Side-chain replacements in a minibinder against a Leptospira acyl-CoA thioester hydrolase

An exposed strand edge beside a loop and a helix poses a mixed chemical problem: a binder must satisfy backbone polar groups in place of water while fitting the greasy and charged side chains around them. The target here was such a site on a YbgC/YbaW family acyl-CoA thioester hydrolase from Leptospira. All structures and binding outcomes were computed, and none were measured.

Target sequence, possibly one domain of the protein: MPHTTEIPVLWSHLDANGHVNNGIYQSYFDEARIQALENEGFSIKEMREKKVGPVMLKAELSYHKPLHHPDAVRIETGFRDMSKIKGKVIQNMYRISDGALVCEAIFSALFFDFEKNRPWKIPDSFLEKFKADGILNRSQSHP

Starting binder, 64 residues: GRVRFRLTVIRPPEDGPDPARVIIEPEEVDEDLFDVLSKVDDEVERILAEPGVLRVTVVVEVVN

Computed backbone of the complex, before any changes:
Amino acid sequence: MPHTTEIPVLWSHLDANGHVNNGIYQSYFDEARIQALENEGFSIKEMREKKVGPVMLKAELSYHKPLHHPDAVRIETGFRDMSKIKGKVIQNMYRISDGALVCEAIFSALFFDFEKNRPWKIPDSFLEKFKADGILNRSQSHP
Amino acid sequence: GRVRFRLTVIRPPEDGPDPARVIIEPEEVDEDLFDVLSKVDDEVERILAEPGVLRVTVVVEVVN
């Protein structure tokens, strides 16, 4: 099952024209990716301590609808094509007011060791969990 | 680093069943990927607000 993050559109996120400001869409996606990684056990604290993390090599986005205030977004985050050194993050952003798709994103990342300056091989336990979550989407019903 | 980016604007069909597509030819710039995304997001927001625009697609990729 995809990870879900809800983020309110704050008044401070708007430009002078009342539209969501530059780079805020990316901040929403970034927060959702961080929450999804934490949920998979891939904590930001550990990555900083080990000096490892993802480096984004490609972004593919489709923008459908604008955001306004007041509103909020619900972002679904999933992982695809995961290997020991690379993977893709698929994100869909919906505005909560009417459920409309605002933006779709595919990010391609290389896992990198900043201390050794080379690709980083993620632990097998993480790789297995990323793959199993796609397979186990129907594991339990929750009210 | 160096990145390549391309925008595609999709509009309703004029005289047929297929949507009209305007492709802005790929550019290469010596900038960070997120800096390019931020600038592209601003341009996309302006384009998406134009009458008759169905969606905008964007690809940004690090090149060697």
């Amino acid at each position: 099952m995809p990870h879900t993050t809800e983020i309110p559109v704050l008044w401070s996120h708007l430009d002078a024209n009342g539209h969501v400001n530059n780079g805020i869409y990316q901040s929403y996606f970034d927060e959702a990716r961080i929450q999804a990684l934490e949920n998979e056990g891939f904590s930001i604290k550990e990555m900083r301590e080990k000096k490892v993390g993802p480096v984004m090599l490609k972004a593919e986005l489709s923008y459908h609808k604008p955001l306004h205030h007041p509103d909020a977004v619900r972002i679904e985050t999933g992982f695809r094509d995961m290997s020991k050194i690379k993977g893709k993050v698929i994100q869909n952003m919906y505005r909560i007011s009417d459920g409309a798709l605002v933006c779709e994103a595919i990010f391609s990342a290389l896992f990198f060791d900043f201390e050794k300056n080379r690709p980083w091989k993620i632990p097998d336990s993480f790789l297995e969990k990323f793959k199993a979550d796609g397979i186990l989407n129907r594991s339990q019903s929750h009210p | 680093g160096r990145v390549r980016f391309r925008l595609t604007v999709i509009r309703p069909p004029e005289d047929g069943p297929d949507p009209a597509r305007v492709i802005i030819e790929p550019e290469e710039v010596d900038e960070d990927l997120f800096d390019v995304l931020s600038k592209v997001d601003d341009e996309v927001e302006r384009i998406l607000a134009e009458p008759g625009v169905l969606r905008v697609t964007v690809v940004v990729e690090v090149v060697n």

The binder's fourth strand, through Val56, Val58, Val60 and Val62, made backbone hydrogen bonds to the target's Tyr63, Leu61, Ala59 and Leu57. Its first helix lay alongside, carrying positions 33 to 48. A script made each variant from the best design so far, called the template. Replacements always refer to the binder.

Computationally, the variant carrying L37M, V44S and E61K bound very unfavorably compared with the template. Binder Leu37 had rested against target Gln26 and Ala59, Val44 against Tyr63, and Glu61 against Lys58. The variant could not be placed reliably, so its contacts were unknown. Setting lysine beside lysine and making a greasy contact polar were plausible costs, but no replacement was isolated.

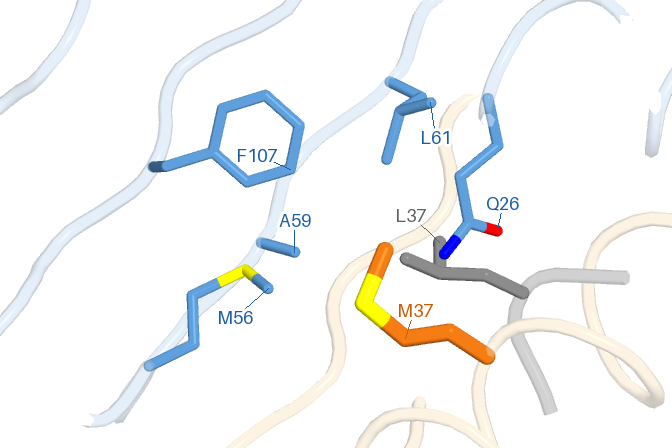
L37M near target Gln26, Ala59 and Leu61, with the old side chain gray, the new one orange and target residues blue. These views use one predicted model apiece and draw its polar contacts as dashes; the discussion ignores those that don't recur across predictions.

The E45L variant was expected to bind about as avidly as the template. Binder Glu45 had touched target His19 and hydrogen-bonded to the Val20 backbone, but sat near the like charge of Asp15. Leucine leaned on target Tyr25 instead. Relief from repulsion may have offset the lost bond, and the template was kept.

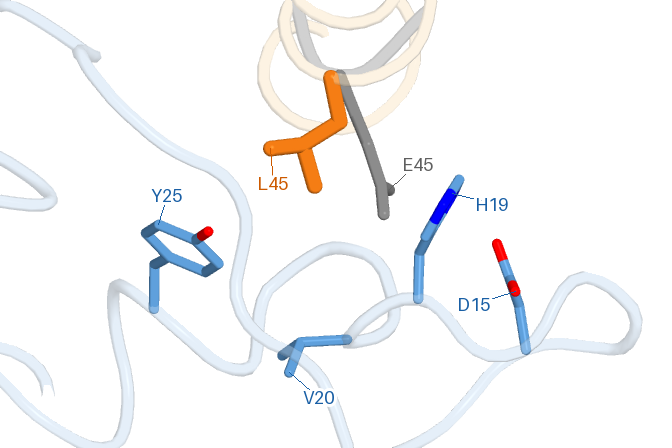
E45L with target Asp15, His19, Val20 and Tyr25.

D41E greatly improved the predicted affinity. Binder Asp41 had hydrogen-bonded to target Gln26 and Tyr63. Glutamate, one methylene longer, kept the Gln26 bond, traded the Tyr63 bond for one to the Gly23 backbone, and lay against Gly23 and Tyr25. The extra reach probably seated the carboxylate where the target's loop entered its helix. Binder Phe34 also gained target Phe107, while Glu45 left Asp15 and bonded to Tyr25. This variant became the template.

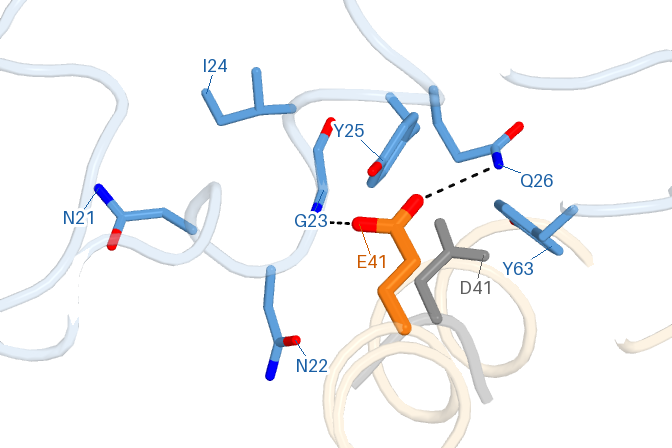
D41E with target Gly23, Tyr25, Gln26 and Tyr63.

R55E likely made a looser binder than the template. Arg55, on the binder's pairing strand, had lain against target His64. Glutamate kept that contact and added a hydrogen bond to Ser62, so the contacts did not explain the decline.

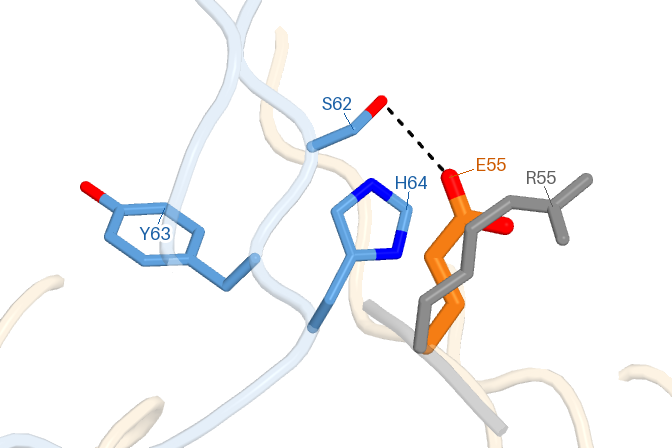
R55E with target Ser62, Tyr63 and His64.

In the models, the F34I variant bound less well than the template. The binder's Phe34 ring had spanned target Met56 and Phe107, whereas isoleucine only grazed Met56. A shorter, branched side chain apparently could not cover this hydrophobic patch.

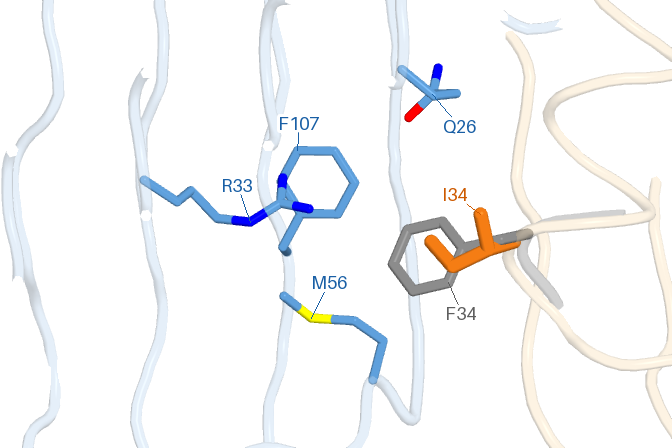
F34I with target Arg33, Met56 and Phe107.

The variant combining K39R, E41N and T57E was predicted to bind less avidly than the template. Binder position 39 only brushed target Asn22 with either side chain. Asn41 bonded to target Tyr63 but gave up Gly23, Tyr25 and Gln26, and Glu57 only skimmed Leu61 and Ser62 where threonine had rested on Ser62. The retreat at position 41 was a reasonable suspect, though not separable from the rest.

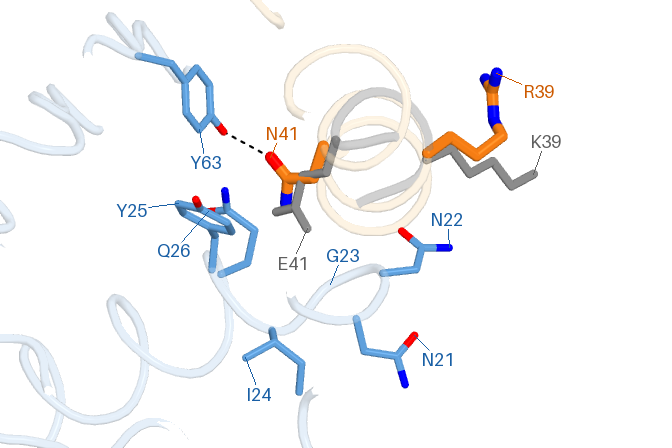
E41N and K39R with target Asn22, Gly23, Tyr25, Gln26 and Tyr63.

Introduced into the template that now carried Glu41, E45L improved the computed affinity. Leucine gave up glutamate's hydrogen bond to target Tyr25 but stayed against the ring. Binder Glu41 exchanged its Gln26 side-chain bond for bonds to the Tyr25 backbone and Tyr63, and Phe34 reached target Arg33. A nonpolar neighbor may have let Glu41 settle better, which would explain why the same replacement had been neutral beside Asp41. E45L was carried forward.

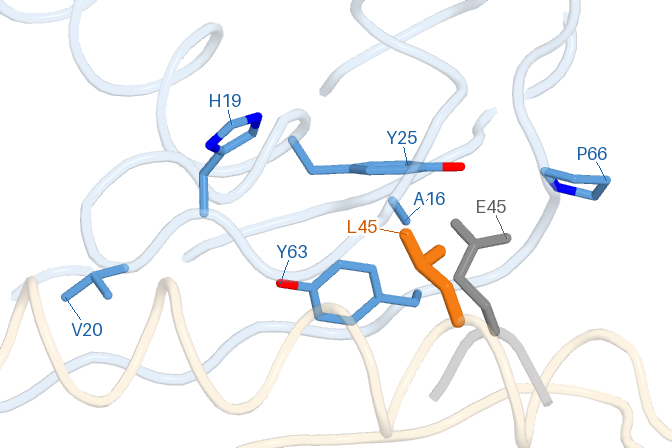
E45L with target Val20, Tyr25, Tyr63 and Pro66.

S38T, K39R and E61Y together likely made a much looser binder. Binder Thr38 pressed against target Gly23, which serine had only brushed, position 39 made no lasting contact either way, and Tyr61 took over glutamate's contact with target Lys58. The binder shifted on the target. Crowding at Gly23 or removal of the acid beside Lys58 could have contributed, but neither was tested alone.

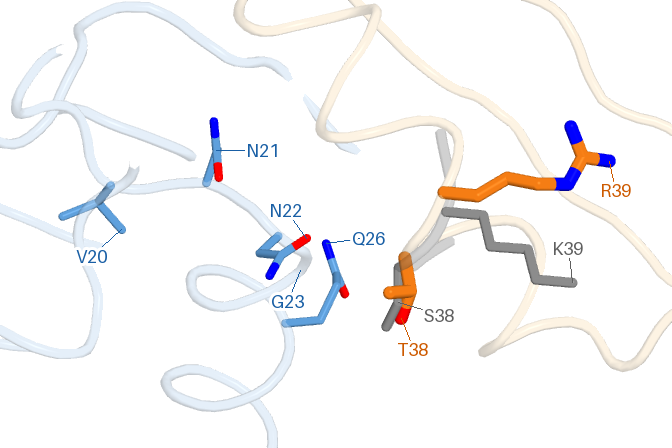
S38T and K39R with target Asn22, Gly23 and Gln26.

Computationally, the S38P variant bound comparably to the template, which was retained. Proline, like serine, only skirted target Gly23 and Gln26. Binder Phe34 lost target Arg33 and Phe107, and Leu37 lost Leu61, while Glu41 regained its Gln26 bond and Leu45 and Thr57 picked up contacts. These changes appeared to balance, even with proline in the helix.

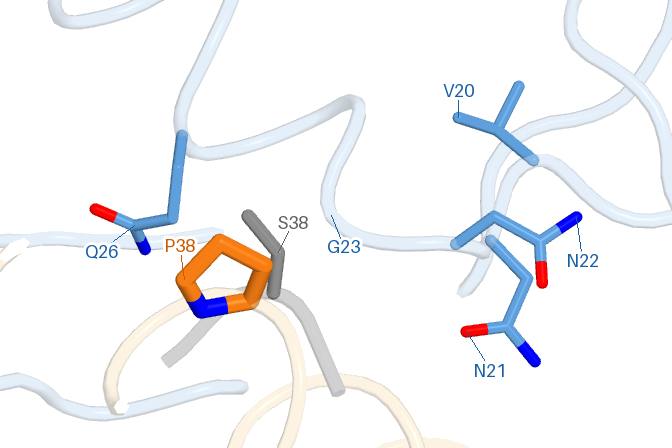
S38P with target Asn22, Gly23 and Gln26.

The E41Q variant was expected to bind less avidly than the template. Binder Glu41 had hydrogen-bonded to target Tyr63 and to the backbone of Ile24, Tyr25 and Gln26. Glutamine still touched Tyr25 but bonded to the Asn21 backbone instead. Backbone NH groups at the start of a helix lack partners and suit a carboxylate, so a neutral amide of similar length was probably a poor substitute.

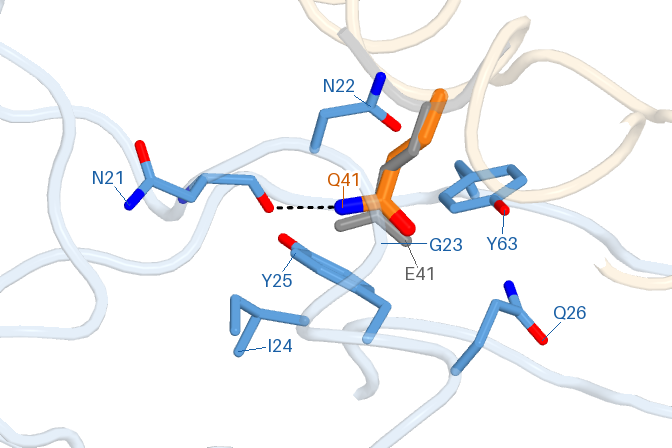
E41Q with target Asn21, Ile24, Tyr25, Gln26 and Tyr63.

L33E compromised the predicted affinity. Binder Leu33 had lain across Met56 and Lys58 on the target's edge strand, and glutamate kept only Met56, forming no salt bridge to the lysine. The changes elsewhere matched those tolerated with S38P, which suggested that the cost lay in putting a charge on a nonpolar contact.

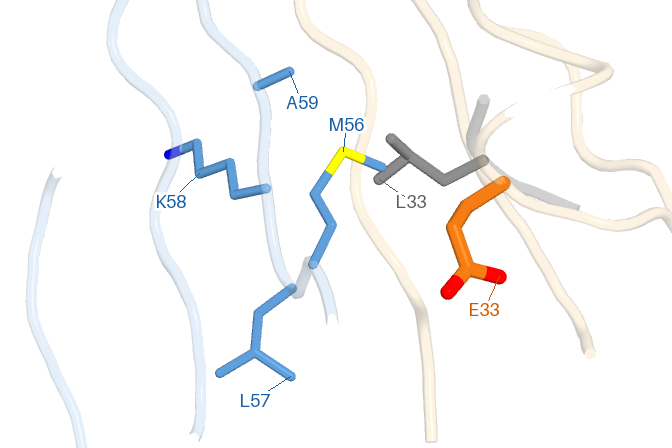
L33E with target Met56 and Lys58.

E41N on its own likely made a far looser binder. Asparagine merely rested against target Asn22, and all of glutamate's hydrogen bonds to the target were gone. Taken with aspartate and glutamine, this suggested that both length and charge mattered at binder position 41, and asparagine offered neither.

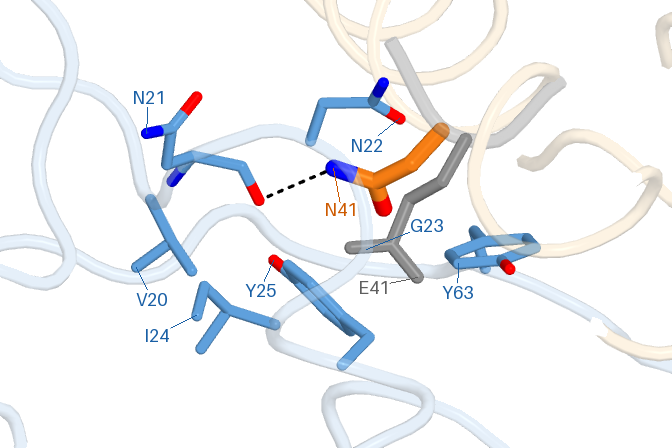
E41N with target Asn22, Ile24, Tyr25 and Tyr63.

In the models, the L48Y variant bound much less favorably than the template. Binder Leu48 had nestled against target Tyr63, His64 and Lys65. Tyrosine bonded to the His64 backbone and reached Pro66 but left Tyr63, while binder Phe34 lost target Arg33 and Phe107. The ring may have been too large for leucine's seat, a cost the new bond did not repay.

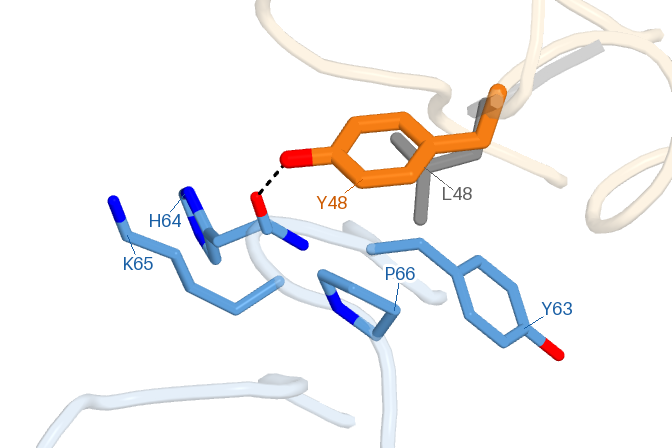
L48Y with target Tyr63, His64, Lys65 and Pro66.

The variant carrying L33F, V44A and R55E was predicted to bind more avidly, and it became the template. Binder Phe33 extended leucine's contacts with target Met56 and Lys58 to Leu57 and Ala59. Ala44 still touched Tyr63, as valine had, and Glu55 added a Ser62 bond to the His64 contact. Binder Glu41 regained its Gln26 bond and Asp42 bonded to the Gly23 backbone, though Phe34 and Leu37 lost some contacts. The broader ring was an attractive explanation, since R55E alone had hurt an earlier template, but the credit belonged to the combination.

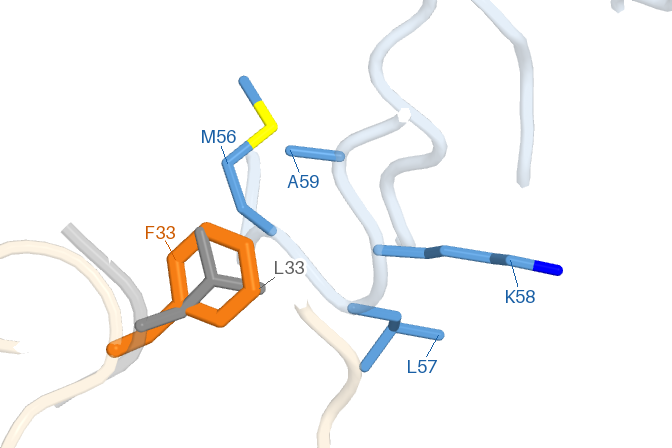
L33F with target Met56, Leu57, Lys58 and Ala59.

D42Q left the computed affinity about the same, and aspartate stayed. Binder Asp42 had hydrogen-bonded to the backbone of target Asn22 and Gly23, whereas glutamine only leaned on Asn22. Binder Glu41 picked up a bond to the Gly23 backbone, which may have compensated.

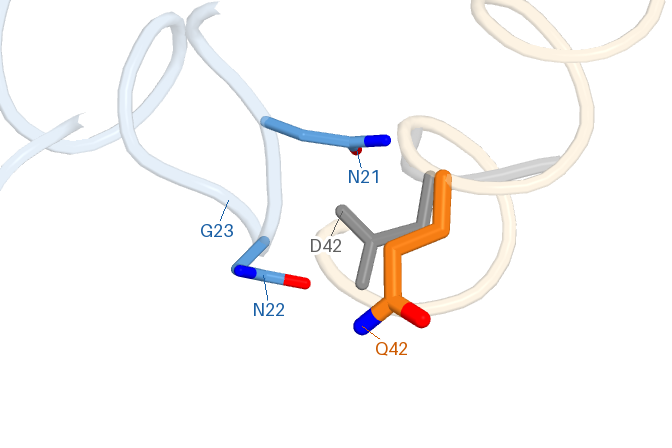
D42Q with target Asn21, Asn22 and Gly23.

F33A, L45K and T57E together likely made a looser binder. Binder Ala33 retained only a glancing contact with target Met56. Lys45 kept Tyr25 and bonded to the Asn21 backbone but left Tyr63, and Glu57 loosened threonine's contact with Ser62. Binder Glu41 also lost its Tyr63 bond. Reduced nonpolar coverage fitted the result, although no single replacement could be blamed.

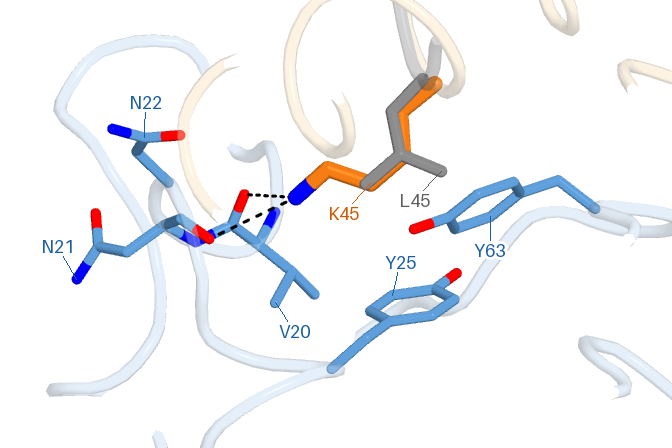
L45K with target Asn21, Tyr25 and Tyr63.

Computationally, the L45Y variant bound far worse than the template. Binder Leu45 had fitted against target Tyr25 and Tyr63, and with tyrosine no dependable binding arrangement emerged. The space may have been too tight for another ring, though there were no contacts to confirm this.

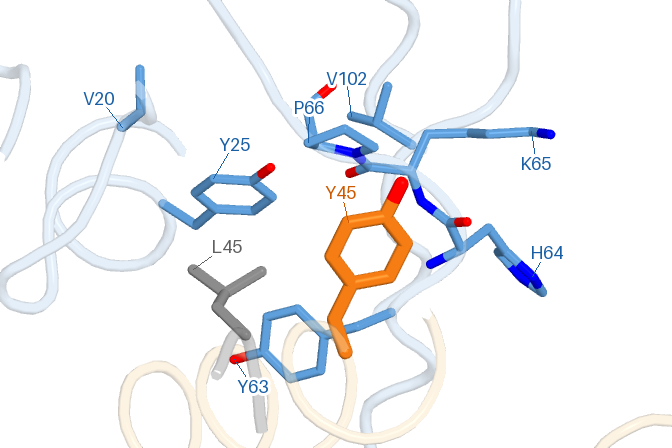
L45Y laid onto the template's pose, with target Tyr25, Tyr63 and Pro66.

The L48P variant was expected to bind far less avidly than the template. Proline held none of leucine's contacts with target Tyr63, His64 and Lys65, and binder Asp42 lost its bond to the Asn22 backbone. Proline probably lacked the reach and may also have distorted this part of the helix.

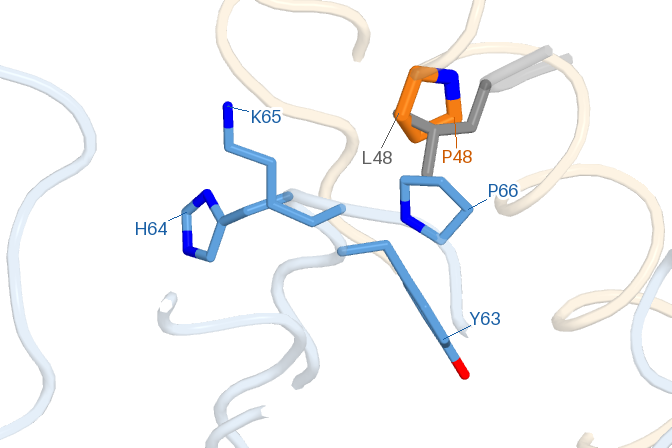
L48P with target Tyr63, His64, Lys65 and Pro66.

The best design overall carried L33F, D41E, V44A, E45L and R55E. It was predicted to bind far better than the start, with a confidently modelled interface.

Final binder: GRVRFRLTVIRPPEDGPDPARVIIEPEEVDEDFFDVLSKVEDEALRILAEPGVLEVTVVVEVVN

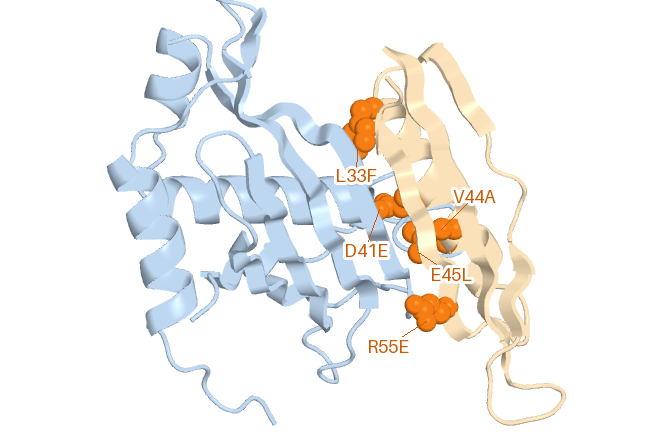
The whole final complex, with the target pale blue, the binder pale orange and side chains that differ from the start as orange spheres.

The predictions favored a binder that paired with the target's strand from Leu57 to Tyr63 and placed glutamate at position 41, against the backbone of target Ile24, Tyr25 and Gln26. Shorter or neutral side chains did worse there. With that glutamate present, they favored leucine at binder position 45, against target Tyr25 and Tyr63, and leucine at 48, against Tyr63, His64 and Lys65. Near target Met56 they favored large hydrophobic side chains: phenylalanine at binder position 34, and leucine or phenylalanine at 33.

Binder positions 38 and 42 each tolerated a replacement, while Ala44 and Glu55 were supported only in combination with Phe33. Leu37, Thr57 and Glu61 were replaced only within unsuccessful combinations, so their individual needs remained unresolved. The predictions argued against tyrosine at 45 or 48, proline at 48, isoleucine at 34 and an acid at 33, and against accepting a new hydrogen bond as sufficient evidence of a better design.